Substitutions in a minibinder against a Ferranicluibacter rubi toxin

The target is the cytotoxic translational repressor of a toxin-antitoxin stability system from Ferranicluibacter rubi, or possibly one domain of it.

Target sequence: MKRVAYSKQAESYLKRVQPRRRKAIVEKIEAYARGESVDAKPLKGGAMVRIRIGGDRAIVDSLTALVIVVKVGPRGDVYKE

Starting binder: QKKSSVEFEVEGKNLSIILRVKGRKYYFVLRFKSKKERERFKKKLQRILNKDLSEKALEILFEVIAEQFQ

Predicted starting complex, target first:
């Protein structure tokens, strides 16, 4: 089971969204870290994956046994800088 | 107000890392089978570190790295 770490942006987003959305995002990320099947696709440039959680998207990266949630936001916003 | 930093040093097949987080300093020496593997890992680690990680995330990242390499 991989450990999960969150970026500052991801923590901030999760703190401000509705509790129902926060729970859904955290549960899906943890399922991904356990190796369970989730709605995910690889991103261009190779290393990162986008996970769909209802109207939200999470960009995740991996290093060894760690999943890093790089960015979380509504559709469209996760591709903005 | 600097709260954390990561510094790299390359020597031979090794990657030395100094992590400063939450007022503590950690030193890691990671040994690789080749310079190519060292560079591949360094680039991936640098990409992850450029993502403005929280201090908690930095600690977890380096705990996992330490477990993998020792």
């Amino acid at each position: 089971m991989k450990r999960v770490a969150y970026s500052k942006q991801a923590e901030s987003y999760l703190k401000r969204v509705q509790p129902r959305r926060r729970k859904a995002i955290v549960e899906k990320i943890e399922a991904y870290a356990r190796g369970e099947s989730v709605d995910a696709k690889p991103l261009k440039g190779g290393a990162m994956v986008r996970i769909r959680i209802g109207g939200d998207r999470a960009i995740v990266d991996s290093l060894t046994a760690l999943v890093i949630v790089v960015k979380v936001g509504p559709r469209g916003d996760v591709y903005k800088e | 107000q600097k709260k954390s930093s990561v510094e790299f040093e390359v020597e031979g097949k090794n990657l030395s890392i100094i992590l400063r987080v939450k007022g503590r300093k950690y030193y890691f020496v990671l040994r690789f089978k080749s310079k190519k593997e060292r560079e591949r890992f360094k680039k991936k680690l640098q990409r992850i570190l450029n993502k403005d990680l929280s201090e908690k995330a930095l600690e977890i990242l380096f705990e996992v790295i330490a477990e993998q390499f020792q």

All structures, and all gains or losses in binding, are computed rather than measured.

Q: The first candidate puts V64Q and Q68S into the binder's second helix. Its parent, the best design so far, is the starting binder, whose placement on the target is uncertain. Are these substitutions likely to hurt the interaction?

A: Yes, the prediction worsens. The candidate has no reliable placement either, so contacts cannot explain why.

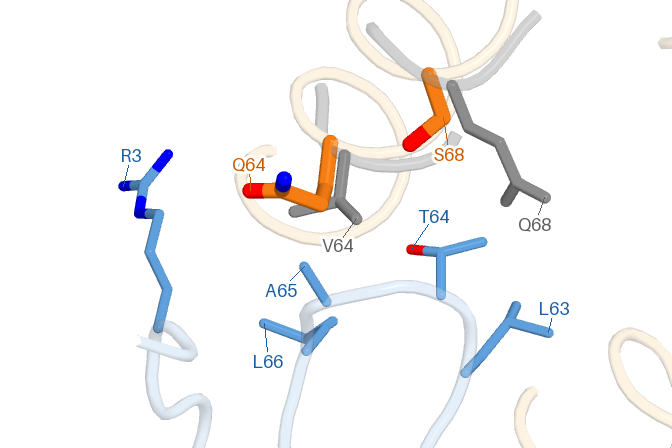
V64Q and Q68S near target L63, T64 and L66, with old side chains gray, new ones orange and target residues blue. Each close-up shows one of several predicted models, with close polar atoms joined by dashes; a bond that most other predictions lack is treated as absent in the text.

Q: F41K changes the first helix and L53V the loop after it, both without known contacts. Would the prediction prefer this candidate?

A: No, the parent is expected to bind better, and the binder's position remains unresolved.

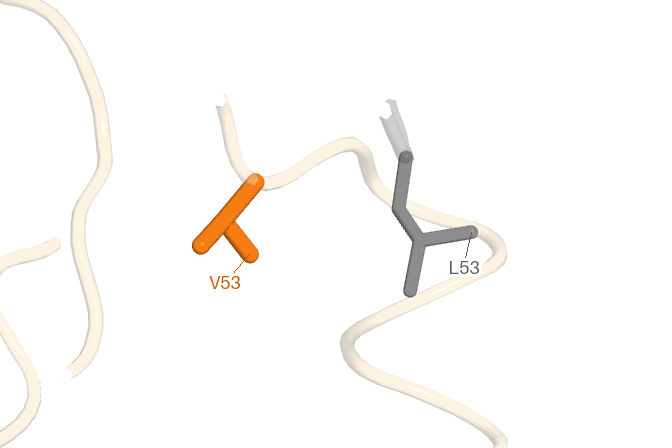
L53V, with the old binder laid onto the new pose and no target residue close enough to draw.

Q: Is a candidate with F41L, R47K, L61Y and V64D, spread over both helices of the same unplaced parent, predicted to bind more strongly?

A: No, it is modelled as weaker, again with no trustworthy interface to inspect.

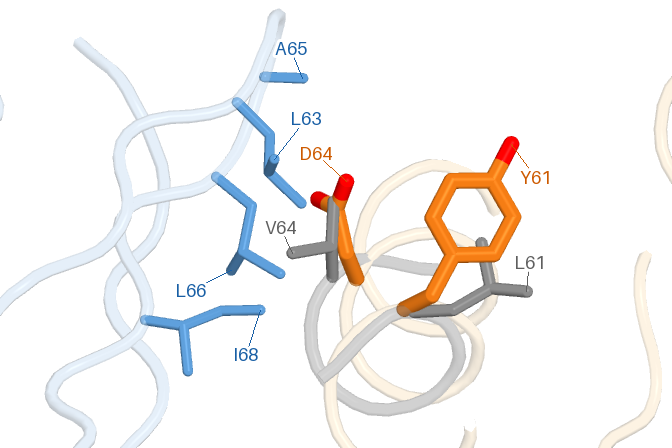
V64D and L61Y near target L63, L66 and I68, with the old binder laid onto the new pose.

Q: Is it correct that F41D, R47E, K51I and E63N, all at sites without established contacts, outperform the parent in the predictions?

A: Incorrect; they underperform. The binder becomes more negative, but without a dependable pose, blaming charge would be a guess.

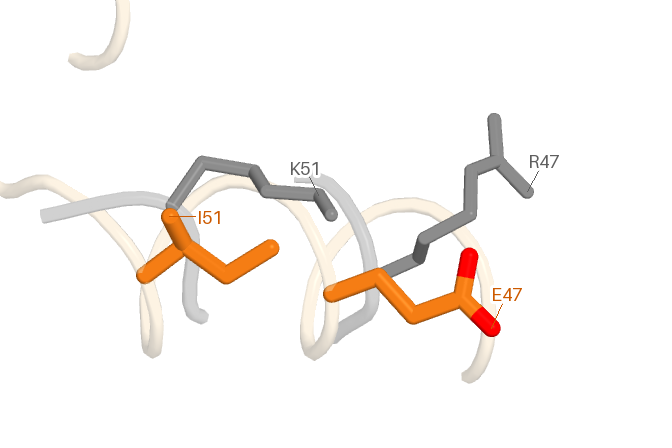
K51I and R47E, with the old binder laid onto the new pose and no target residue within drawing range.

Q: L53, I60 and V64 have no known partners on the target. Are L53Q, I60V and V64D likely to hurt?

A: Yes, predicted binding falls, for no visible structural reason. The starting binder remains the parent.

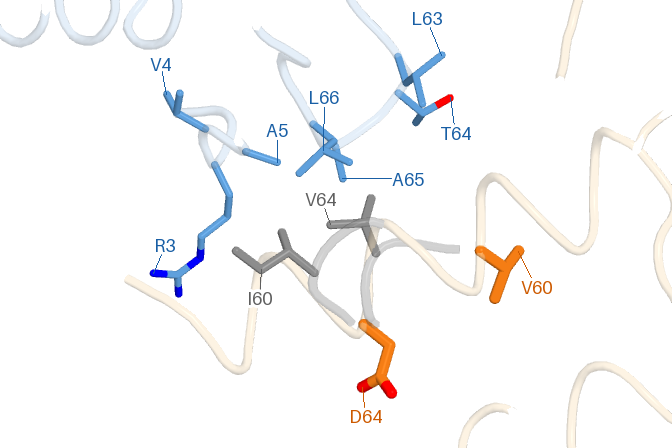
V64D and I60V near target A5, T64 and L66.

Q: F28L alters the binder's third strand, K51Y the loop between its helices and I60M its second helix, all still without assigned contacts. Would this candidate be preferred?

A: Yes, it is predicted to bind far better and becomes the parent. A clear pose emerges. Y51 rests against target M48, D61 and V70 and hydrogen-bonds to D61, while M60 lies against target A5 and L66. L28 makes no consistent contact. Tyrosine offers a ring for the nonpolar residues and a hydroxyl for the aspartate, and flexible methionine can mould to a hydrophobic patch. Both plausibly help, though neither is tested alone.

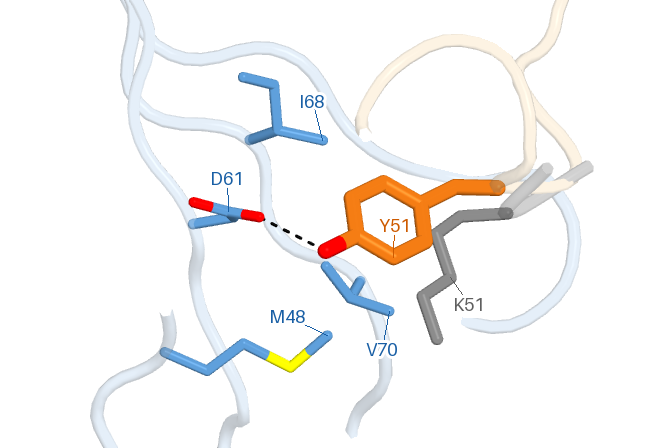
K51Y with target M48, D61, I68 and V70.

Q: Binder S54 hydrogen-bonds to target E11, and binder E63 forms a salt bridge with target R3. Are S54T and E63S predicted to strengthen binding?

A: Yes, the modelled binding is stronger, and both are kept. T54 hydrogen-bonds to the backbone of target Y6 and nestles against K8 and E11, while S63 only grazes R3. Threonine keeps a hydroxyl and adds a methyl group, which may improve the loop's fit. The salt bridge appears dispensable.

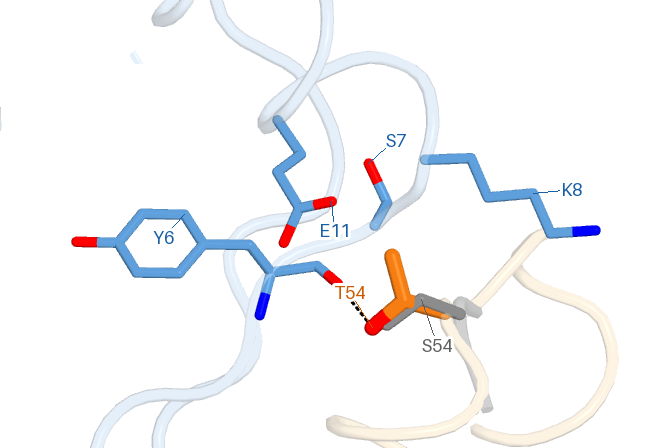
S54T with target Y6, S7, K8 and E11.

Q: Binder Y51 engages target M48, D61 and V70, and binder L61 touches target L66. Is it correct that Y51L with L61H is predicted to outperform the parent?

A: Incorrect; it does far worse, and the pose becomes uncertain. Leucine cannot make tyrosine's hydrogen bond, and histidine brings polarity to a hydrophobic contact. Either could be responsible.

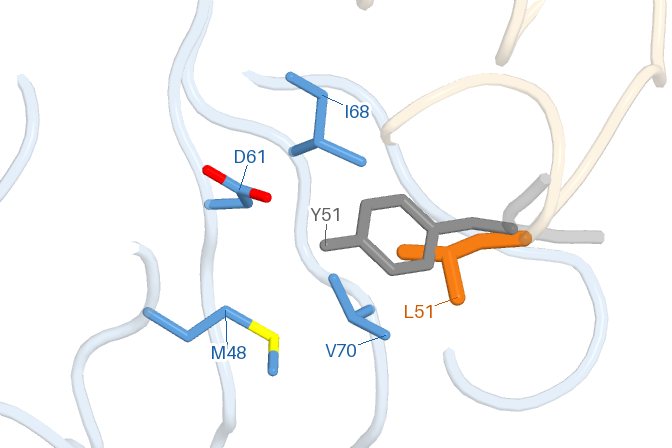
Y51L beside target M48, D61 and V70, with the candidate laid onto the earlier design's pose.

Q: Binder R47 touches target A47 and forms a salt bridge with D61. Binder D52 meets target K8 through packing, a salt bridge and a backbone hydrogen bond. Are R47Y and D52Q likely to hurt?

A: Yes, predicted binding drops. Y47 has no lasting contact, and Q52 keeps only the backbone bond. Binder K44 picks up a salt bridge to target D61, while binder I48 loses touch with that residue. One new charge pair apparently does not make up for what is lost.

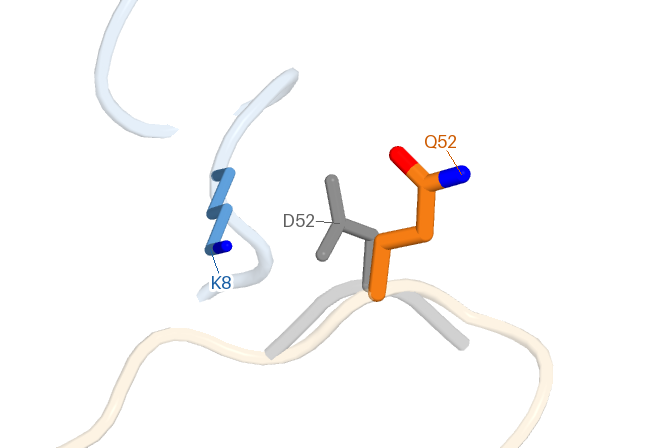
D52Q with target K8.

Q: Binder I48 sits against target D61, L63 and I68, and binder L61 against target L66. Would I48Y with L61M be preferred?

A: No, the parent is predicted to bind far better. The candidate loses its defined pose. A tyrosine ring may be too bulky for isoleucine's place, though the methionine could also contribute.

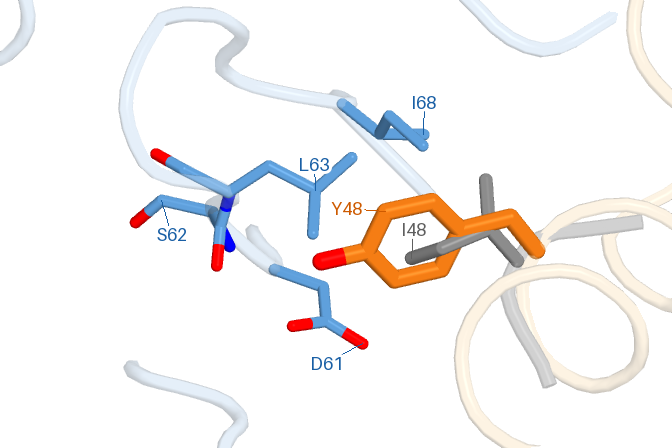
I48Y with target D61, S62, L63 and I68.

Q: In the second helix, E55 has no regular partner, while V64 touches target A65 and L66. Are E55D and V64S predicted to give stronger binding?

A: Yes, the prediction improves, making this the parent. D55 stays out of contact, and S64 hydrogen-bonds to target T64. A small hydroxyl seems to suit this target loop, although the credit may be shared with D55.

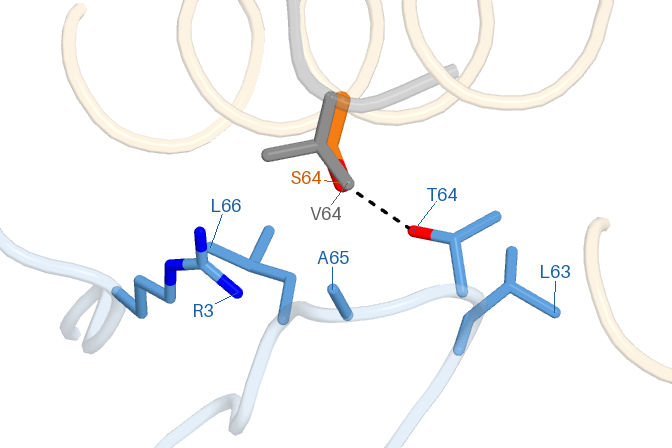
V64S near target T64, A65 and L66.

Q: Binder L45 touches target L63, and binder I65 just brushes target T64. Y51 and M60 hold target M48, D61 and V70, and A5 and L66, respectively. Is it correct that L45Q, Y51M, M60S and I65M outperform the parent in the predictions?

A: Incorrect; they fall far behind, with no reliable pose. Two hydrophobic side chains turn polar and the tyrosine's hydrogen bond becomes impossible, so several supports probably fail together.

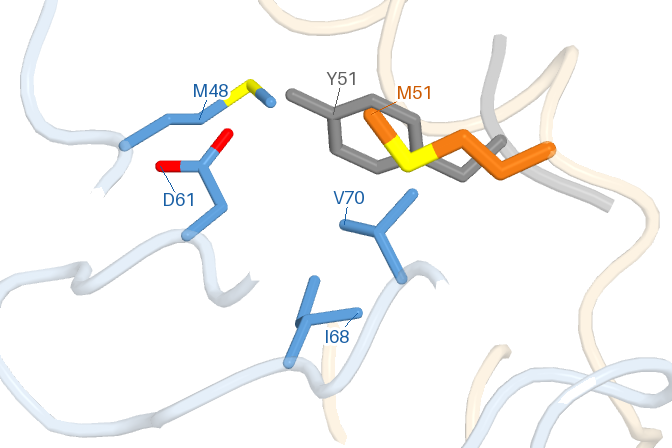
Y51M with target M48, D61, I68 and V70.

Q: Binder R47 contacts target A47 and D61, I48 contacts target D61, L63 and I68, and L61 contacts target L66. Are R47Y, I48K and L61M likely to hurt?

A: Yes, binding is predicted to weaken. Y47 reaches target M48, K48 takes over the salt bridge to D61 and touches L63, and M61 shifts to L63 and I68. Binder S64 gains contact with target L66, but binder F41, K44 and L45 all lose target L63. Uncovering that leucine may cost more than the new contacts return.

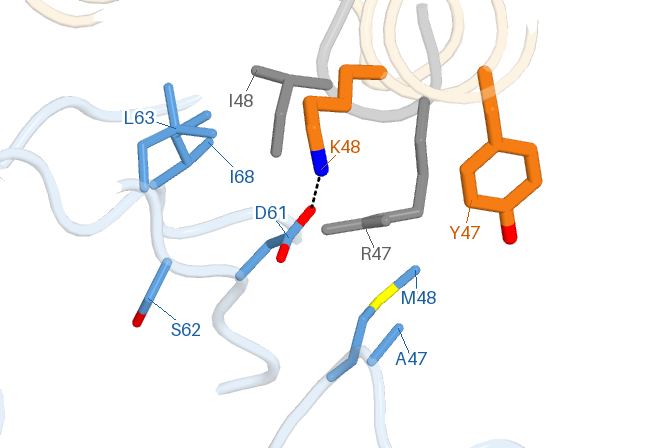
I48K and R47Y with target A47, M48, D61, L63 and I68.

Q: Binder K44 leans on target L63, R47 pairs with target D61, M60 covers target A5 and L66, and S64 bonds to target T64. Would K44E, R47S, M60N and S64N be preferred?

A: No, the parent's predicted binding is far better, and the candidate cannot be placed with confidence. Removing two positive charges and adding a negative one near target D61 is probably unfavorable, as is losing methionine's nonpolar surface.

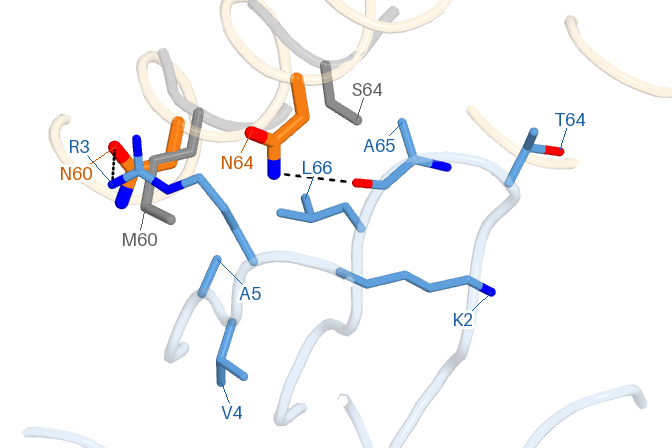
S64N and M60N near target R3, A5, T64 and L66.

Q: Binder F41 touches target L63 and T64, Y51 sits at target M48, D61 and V70, L61 meets target L66, and Q68 meets target T64. Are F41Y, Y51E, L61P and Q68G predicted to bind more strongly?

A: No, the candidate is modelled as much weaker, with an unresolved pose. Glutamate would face the like-charged target D61, and proline and glycine both tend to destabilize helices.

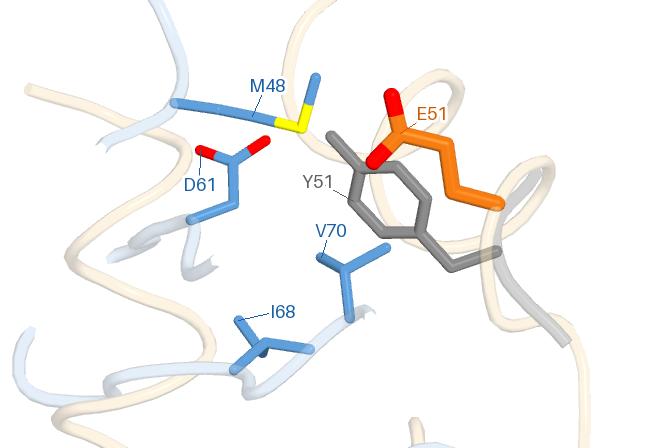
Y51E beside target M48, D61 and V70, with the candidate laid onto the earlier design's pose.

Q: F8 and E9 in the binder's first strand, N50 in its first helix and S63 in its second make no persistent target contact in the parent. Is it correct that F8L, E9F, N50S and S63D are predicted to outperform it?

A: Correct; the prediction improves, and all four are carried forward. None of the new residues holds a contact either, so the interface does not explain the gain. An effect on the binder's own fold is possible.

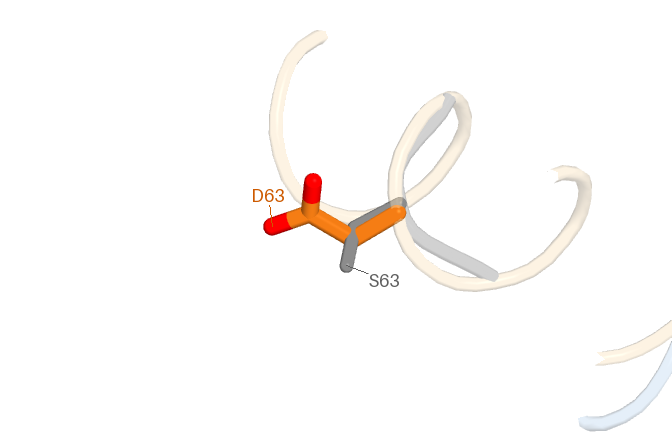
S63D, with no target residue close enough to draw.

Q: Binder M60 now touches target R3, A5 and L66, and binder L61 shares L66. Are M60Y and L61T likely to hurt?

A: Yes, predicted binding falls sharply. Y60 touches target V4 and A5 but leaves R3 and L66, while T61 stays on L66. Binder I65 gains target L63, and binder S64 loses a hydrogen bond to the backbone of target A65. A rigid ring beside a smaller, more polar neighbor may fit this patch poorly.

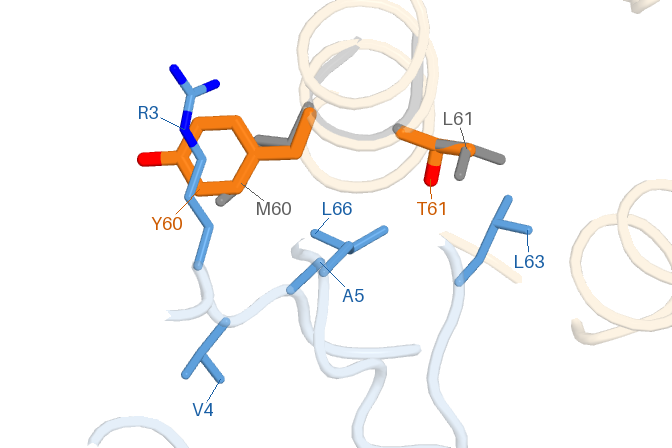
M60Y and L61T with target R3, V4, A5, L63 and L66.

The best design overall is the candidate that added F8L, E9F, N50S and S63D. It also carries F28L, K51Y, S54T, E55D, I60M and V64S, and is predicted to bind far better than the start, with a well-defined interface.

Final binder: QKKSSVELFVEGKNLSIILRVKGRKYYLVLRFKSKKERERFKKKLQRILSYDLTDKALEMLFDSIAEQFQ

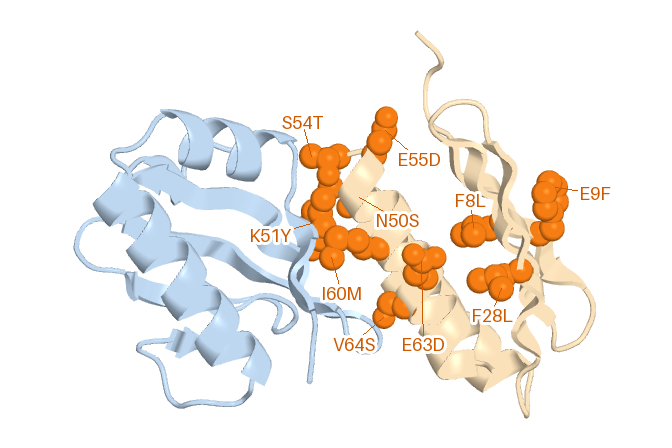
The final complex, with the target pale blue, the binder pale orange and side chains that differ from the start as orange spheres.

The predictions favor nonpolar cover for the target's exposed hydrophobic residues. Binder F41, K44, L45 and I48 surround target L63, with I48 also reaching I68, while binder M60 and L61 cover target L66. Binder Y51 combines ring contacts to target M48 and V70 with a hydrogen bond to D61.

Around these, they favor matched polar groups: a positive residue at binder 47 for target D61, a negative one at 52 for target K8, threonine at 54 for the target's Y6 backbone, and serine at 64 for target T64 and the A65 backbone.

They disfavor replacing Y51, putting tyrosine at 48 or 60, making 45, 48, 60 or 61 polar, removing the charges at 47 and 52, and breaking the second helix. Since every candidate combines substitutions, these preferences are inferences from groups of changes.